# Minibinder substitutions against a DUF952 domain-containing protein

The binder covers a short helix and neighbouring loops on the target, a DUF952 domain-containing protein from Rhodospirillales. This surface mixes hydrophobic side chains with charged groups and exposed backbone. All structures and changes in binding described here come from computation, not experiment.

Target sequence: MSDQPIYHLCPRSLWAVAESEGAFLGRPDLSRGETRAFLHLSTIAQVRESAERHCGGMTDLVLLVVDPGGLGTVLRWELSRDDELFPHLYGPLPLHAVIASHDLPLDSSGRHQFPPIETLYGNGG

Starting binder, 94 residues: SYAVRKAREYMLENGVKDEPFVLMLLITRDGEAEPLAFEVDNIEESLEIVQEHVDEMEDGDIVSVIIEKDDGSFLVIRFEKENGEITVISYIAN

Modelled complex:
């Protein structure tokens, strides 16, 4: 049995805040007085396309590898692009759930370079 | 209070403009963090919100004020309370 990791893409500066402060907020939506936004995450099969669709050209892109096992009911799987289910987290992402982080540099063609799949699969224990 | 006046100084020194922005707070109690976000019209409104949360701090609490700058970096103003005293620092996260 395995808990497959899920993945989040963010700027290095936002990850730097989280590392210093102990939890990852993401960027809030513009709702007043409450954080009702959810954090968009991706499966291993989805994450490269997510980077292509939403993160093109970013020189400071970071991939977070997330263990979903302790996130509980605030982690929900909801339809999004292409009628596929995507993991959405309705709450802060605790740092202990982030089991690895990787810089995703751009190659000469402007595509983000992902590490090998065995590296992306975190230490499942 | 002195700590909140320091926060105003940090905001001004780091280019926070007196116009609408998003104020983010991260409130940590007993190792548990709670994020909050507010749209504020100006620096004074943001400081009123900060003051309210700082006033509620107990020993061991941390309140971090987080503001995105125009260049994509973040100003963080961190309040910590220990032994009845509040300390405040700031830094830029890149």
């Amino acid at each position: 049995m395995s808990d497959q990791p899920i993945y989040h893409l963010c700027p290095r500066s936002l990850w730097a805040v989280a590392e210093s402060e102990g939890a990852f907020l993401g960027r809030p939506d513009l709702s007043r007085g409450e954080t009702r936004a959810f954090l968009h995450l991706s499966t291993i099969a989805q994450v490269r396309e997510s980077a292509e669709r939403h993160c093109g050209g970013m020189t400071d892109l970071v991939l977070l590898v997330v263990d979903p096992g302790g996130l509980g009911t605030v982690l929900r799987w909801e339809l999004s692009r292409d009628d596929e289910l995507f993991p959405h987290l309705y709450g802060p992402l605790p740092l202990h759930a982030v089991i690895a982080s990787h810089d995703l540099p751009l190659d000469s063609s402007g595509r983000h370079q992902f590490p090998p799949i065995e590296t992306l699969y975190g230490n499942g224990g | 209070s002195y700590a909140v006046r320091k926060a105003r100084e940090y905001m001004l020194e780091n280019g926070v403009k007196d116009e609408p922005f998003v104020l983010m707070l991260l409130i940590t109690r007993d190792g548990e963090a709670e994020p909050l976000a507010f749209e504020v019209d100006n620096i004074e409104e943001s400081l009123e919100i900060v003051q309210e949360h700082v006033d509620e701090m107990e020993d061991g609490d941390i309140v971090s004020v987080i503001i995105e700058k125009d260049d994509g970096s973040f100003l963080v103003i961190r309040f910590e309370k220990e032994n009845g005293e509040i300390t405040v620092i700031s830094y830029i996260a890149n």

The binder meets the target with a five-stranded sheet. Strands 1 and 2 lie against target loop residues L25, P28, L30 and P92, while strands 3 to 5 mainly face the helix spanning target R12 to E21. Each design modifies the current lead, initially the starting binder, and is compared with it. Substitutions always refer to the binder.

## 1. S64->I/G72->R

Following S64->I/G72->R, the complex shows greatly impaired predicted binding. In the lead, S64 on strand 3 hydrogen-bonds to target E21, and the backbone of G72 on strand 4 bonds to target S13. Isoleucine lacks the hydroxyl and arginine may crowd the backbone contact, but the variant cannot be placed reliably and neither cause is isolated.

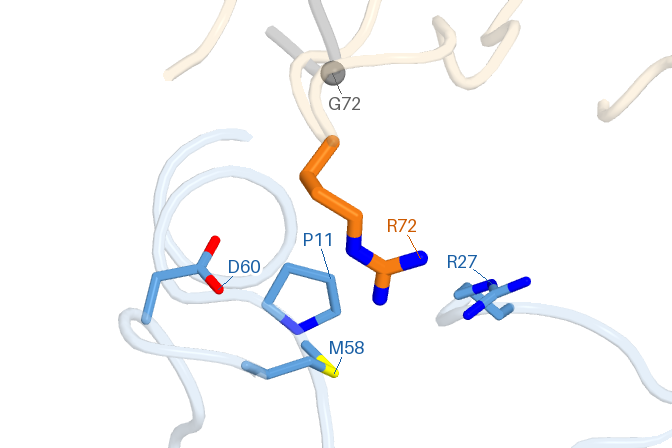
G72->R near target P11, R27, M58 and D60, with the old side chain gray, the new one orange and target residues blue. The close-ups each come from a single predicted structure, whose polar contacts are dashed; the text counts only contacts that most of the models share.

## 2. G72->Y/N94->Q

Against the target, the G72->Y/N94->Q variant is predicted to perform far worse than the current lead. The terminal N94 only grazes target R12, S13 and A16, whereas G72 makes a hydrogen bond. No dependable binding geometry emerges. Both large replacements of G72 accompany large losses, suggesting limited room, although neither is tested alone.

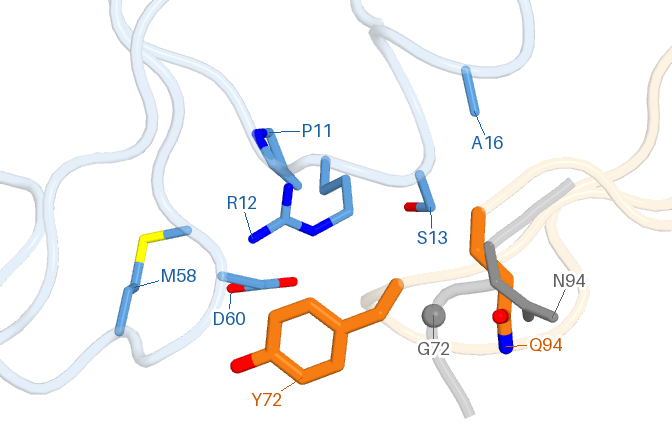
G72->Y/N94->Q laid onto the earlier pose, near target P11, R12, S13 and A16.

## 3. P35->Q

The P35->Q variant has computed binding on par with that of the current lead. On strand 2, glutamine keeps proline's contacts with target L25 and P92 and adds a hydrogen bond to the L25 backbone. Binder L26 gains target P92 while binder M24 loses target L25, so gains and losses may cancel. The starting binder remains the lead.

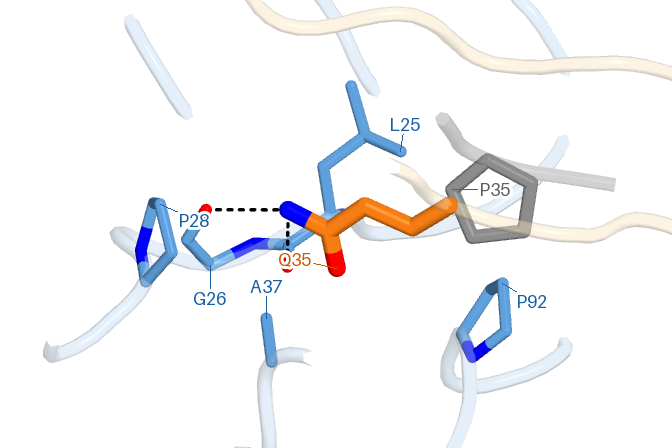
P35->Q beside target L25, G26, P28 and P92.

## 4. V22->Y/S64->N

With V22->Y/S64->N, modelled binding is severely impaired. V22 on strand 1 rests against target L30, a hydrophobic pairing that tyrosine may overfill. Asparagine can still donate hydrogen bonds, but may not meet target E21 as serine does. The variant's position is too uncertain to separate these possibilities.

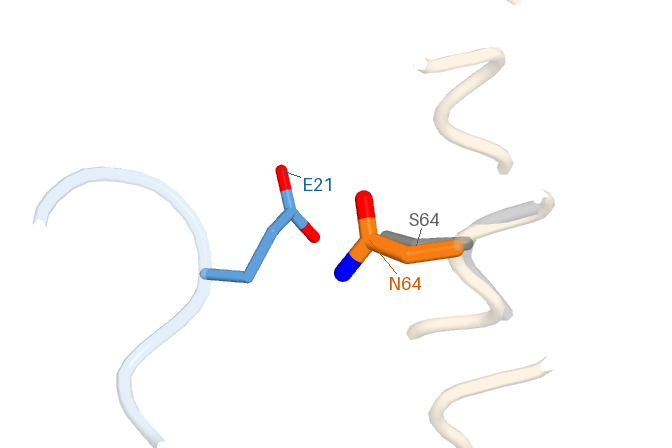
S64->N laid onto the earlier pose, beside target E21.

## 5. A33->Y

The A33->Y variant is predicted to perform better than the current lead. Alanine on strand 2 scarcely reaches target A23 and P92. Tyrosine lies against both, as well as G22, and hydrogen-bonds to the G22 backbone. Its ring and hydroxyl appear to suit this mix of nonpolar surface and exposed backbone, although binder M24 loses target L25. This design becomes the lead.

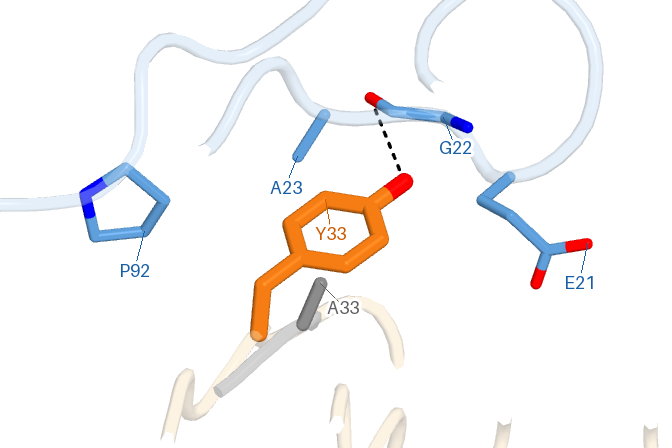
A33->Y beside target E21, G22, A23 and P92.

## 6. F74->R/R78->K

For F74->R/R78->K, expected binding is much weaker than that of the current lead. On strand 4, F74 covers target S13, L14 and V17, and R78 forms a salt bridge with target E21. The variant, which has no reliable placement, puts a charge on a largely hydrophobic patch and shortens the salt-bridge partner. Either could be responsible.

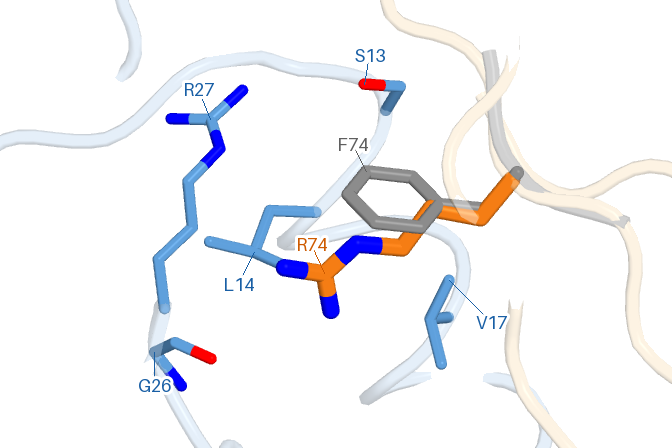
F74->R laid onto the earlier pose, near target S13, L14, V17 and R27.

## 7. F74->L

Following F74->L, predicted binding falls sharply. Leucine touches the same target residues as phenylalanine, S13, L14 and V17, and binder L26 gains contact with target E21. These contacts do not explain the loss, but hydrophobicity alone seems insufficient here.

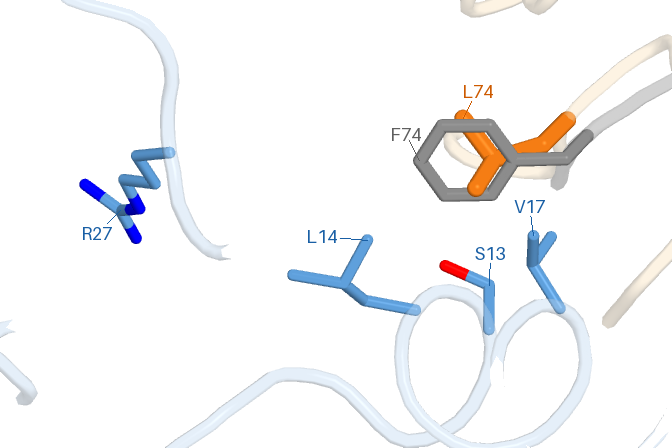
F74->L against target S13, L14, V17 and R27.

## 8. V22->I

The V22->I variant performs on par with the current lead in the prediction. Both side chains are branched and hydrophobic, and both rest on target L30. The extra carbon finds no new partner, and V22 is retained.

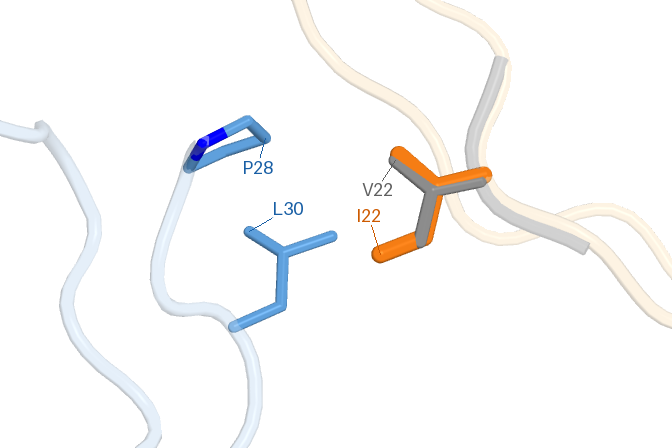
V22->I beside target P28 and L30.

## 9. F74->W

Computed binding of the F74->W variant is far weaker than that of the current lead. Tryptophan keeps target S13, L14 and V17, reaches R27 and hydrogen-bonds to S13, while binder M24 regains target L25. The added contacts leave the loss unexplained, though the larger ring may fit awkwardly against the helix.

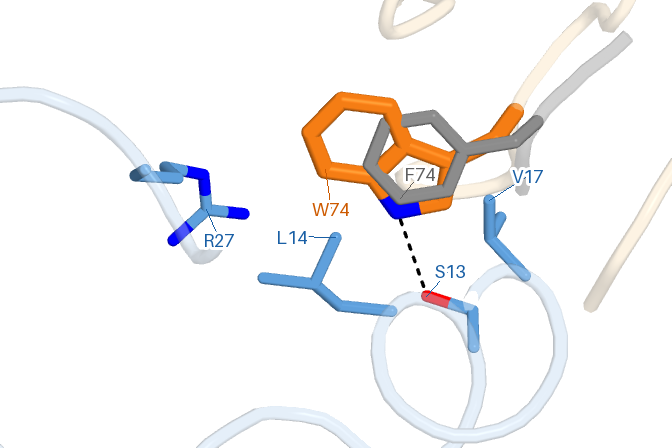
F74->W against target S13, L14, V17 and R27.

## 10. M24->Q

After M24->Q, the complex shows improved predicted binding. Methionine on strand 1 touches only target P28, whereas glutamine touches both L25 and P28. An amide of similar length may suit a loop with exposed backbone, although no hydrogen bond appears in this model. Q24 joins Y33 in the lead.

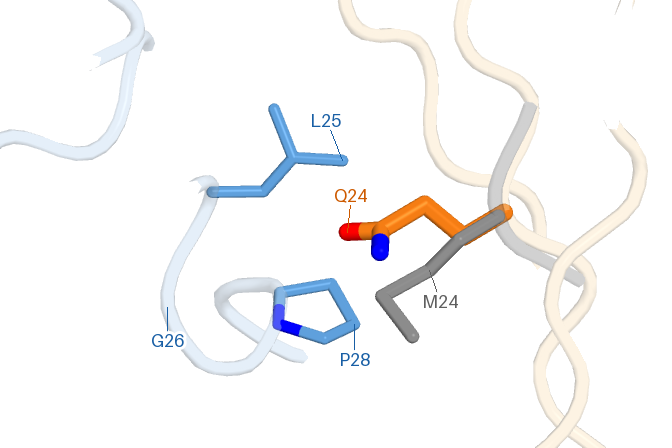
M24->Q beside target L25, G26 and P28.

## 11. L26->V/E39->R

The L26->V/E39->R variant is expected to perform much worse than the current lead. L26 on strand 1 contacts target L25, and E39 on strand 2 only brushes target L30. Valine may be too short to maintain the leucine pairing, but without a credible model of the complex, arginine's part cannot be excluded.

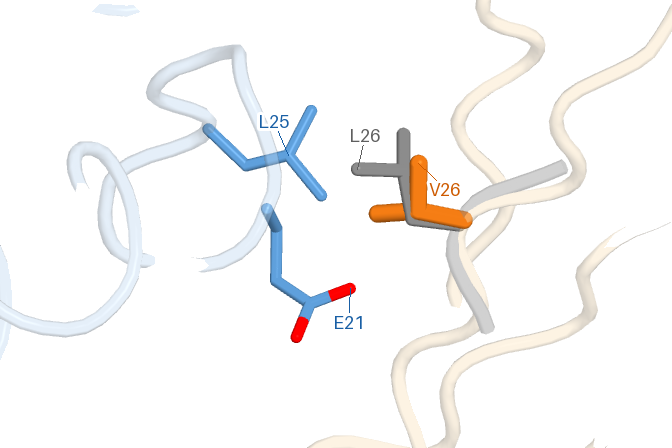
L26->V near target E21 and L25.

## 12. E39->K

For E39->K, modelled binding matches that of the current lead. Lysine settles against target L30 more fully than glutamate, probably through its hydrocarbon stem. The charge reversal brings no evident net benefit, and the lead keeps E39.

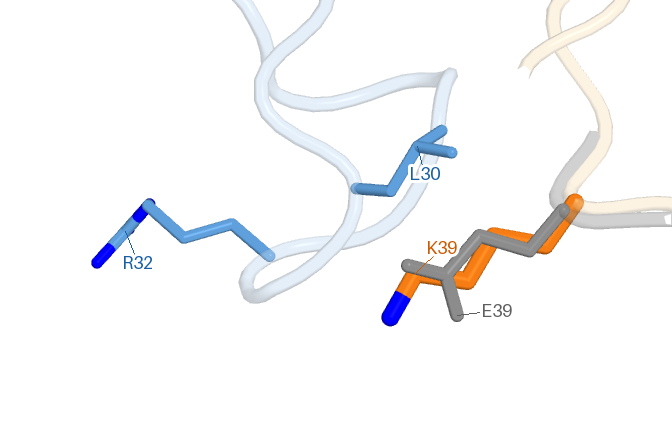
E39->K near target L30 and R32.

## 13. E68->A/R78->Y

Following E68->A/R78->Y, predicted binding is greatly impaired and the binder's placement becomes uncertain. In the lead, E68 on strand 3 pairs with target R27, and R78 with target E21. Losing both salt bridges plausibly accounts for the result, though their separate contributions are unknown.

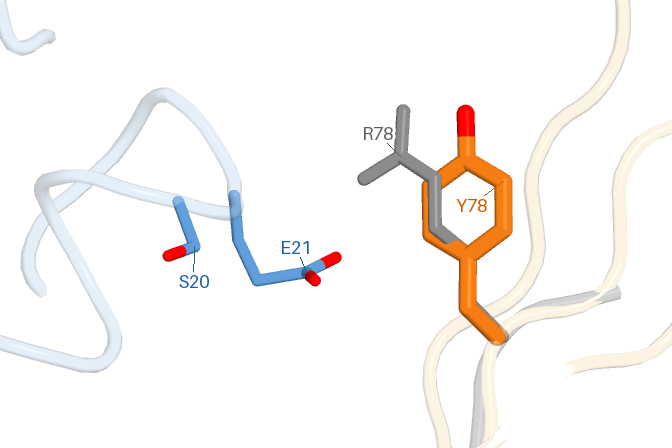
R78->Y laid onto the earlier pose, near target S20 and E21.

## 14. Y33->V

The Y33->V variant is computed to perform far worse than the current lead. Valine still contacts target A23 and P92, but loses both the packing and the hydrogen bond at G22. A small nonpolar group apparently cannot replace tyrosine's reach and hydroxyl.

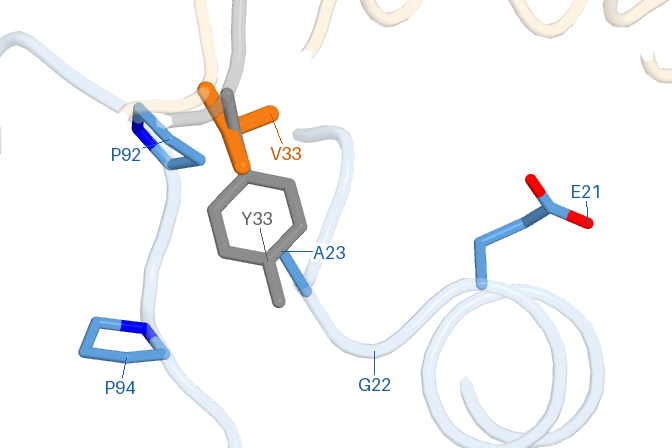
Y33->V near target G22, A23, P92 and P94.

## 15. A37->S

Predicted binding of the A37->S variant is weaker than that of the current lead. Binder A37 on strand 2 sits against target P28, which serine hardly touches. The hydroxyl gains no hydrogen bond and is probably a poor match for the nonpolar proline ring.

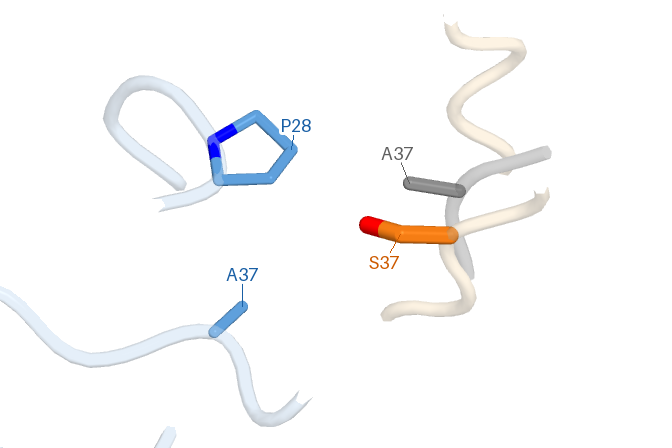
Binder A37->S near target P28 and the target's own A37.

## 16. E39->K/F74->V

With E39->K/F74->V, the complex shows greatly improved predicted binding. K39 contacts target L30 and makes a backbone hydrogen bond to target E34. V74 keeps target S13 and V17 but releases L14. Binder Q24 now bonds to the target G26 backbone, and binder L26 gains target E21 and A23. Meanwhile, binder Q24 and A37 leave target P28, and binder Y33 leaves target P92.

These shifts suggest that the sheet reseats. Compact, β-branched valine suits a strand and may permit a fit that phenylalanine, leucine and tryptophan do not. Since E39->K alone is neutral, the gain probably comes from V74 or from the pair together. Both substitutions enter the lead.

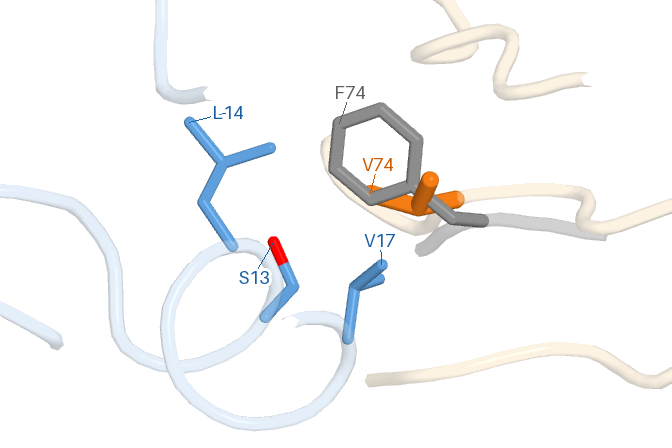
F74->V against target S13, L14 and V17.

## 17. Y33->T/E68->Q

The Y33->T/E68->Q variant is predicted to perform much worse than the current lead. Tyrosine here contacts target G22, A23 and P94, while threonine keeps only A23 and lacks the G22 hydrogen bond. Q68 still touches target L14 but cannot form the salt bridge to target R27. The bond from binder K39 to target E34 also disappears, and gains at target P28 and S20 evidently do not compensate. Either substitution may contribute.

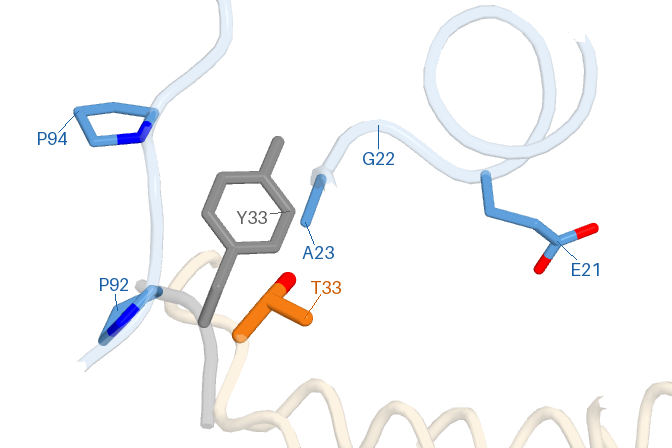
Y33->T near target G22, A23, P92 and P94.

## 18. Y33->A/P35->Q

For Y33->A/P35->Q, computed binding is weaker than that of the current lead. Alanine gives up tyrosine's contacts and only skims target P92. Q35 keeps target P92, exchanges G91 for L25 and hydrogen-bonds to the L25 backbone. These gains, with others at target L14, R27 and P28, seem insufficient to replace the ring.

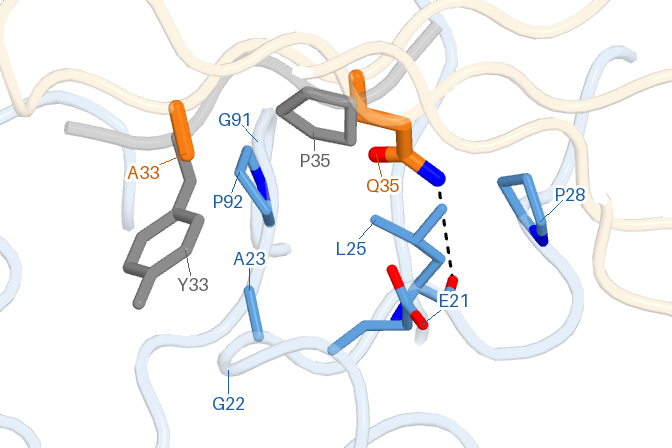
Y33->A/P35->Q near target G22, A23, L25, G91 and P92.

## 19. Y33->A

Following Y33->A alone, predicted binding is severely impaired. Alanine makes only marginal contact with target A23 and P92, and the G22 hydrogen bond is gone. Binder Q24 loses its bond to target G26, and binder F38 and K39 release target E34, despite renewed contacts with target P28 and L14. Y33 may therefore help position the whole sheet. The milder loss in design 18 suggests that Q35 partly compensates for its absence.

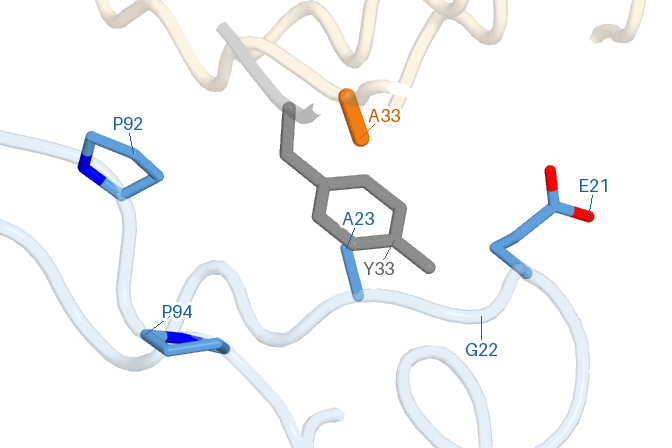
Y33->A near target G22, A23, P92 and P94.

## The resulting binder

The best overall is design 16, which carries M24->Q/A33->Y/E39->K/F74->V. Its predicted binding is far better than that of the starting binder, and its interface is modelled with confidence.

Final sequence: SYAVRKAREYMLENGVKDEPFVLQLLITRDGEYEPLAFKVDNIEESLEIVQEHVDEMEDGDIVSVIIEKDDGSVLVIRFEKENGEITVISYIAN

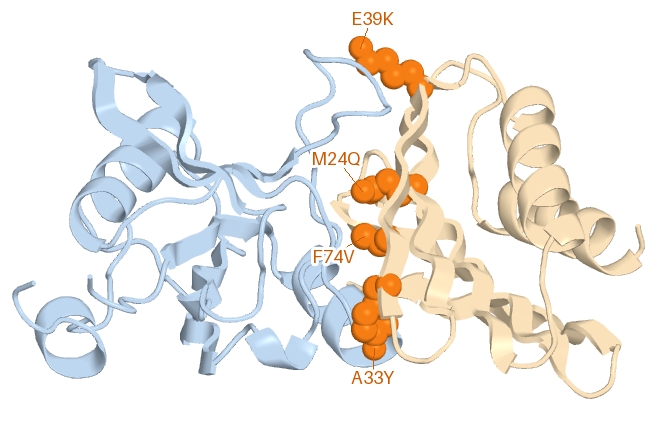
The final complex, with the target pale blue, the binder pale orange and side chains that differ from the start as orange spheres.

## What the target wants from a binder

Along the loops, the predictions favor side chains that combine packing with hydrogen bonds to exposed backbone. The best-supported example is binder Y33 at target G22, joined by Q24 at target G26. Binder L26 supplies hydrophobic contact with target L25, and P35 covers target G91 and P92. Target L30 is met by valine or isoleucine at binder position 22, alanine at 37 and lysine at 39.

Along the helix, the predictions favor compact valine at binder position 74, tested alongside K39, with I66 and V76 completing the hydrophobic cover of target V17. Polar partners surround this patch: binder S64, R78 and Y91 engage target E21, binder E68 pairs with target R27, and binder G72 bonds to target S13. Support for keeping S64, E68, G72 and R78 comes only from paired substitutions.

The predictions disfavor small residues at binder position 33, serine at 37, and leucine or tryptophan at 74. Less certainly, they argue against bulk at 72 and against removing the salt bridges. Added contacts alone do not ensure better predicted binding, which appears to depend on how the whole sheet sits across helix and loops.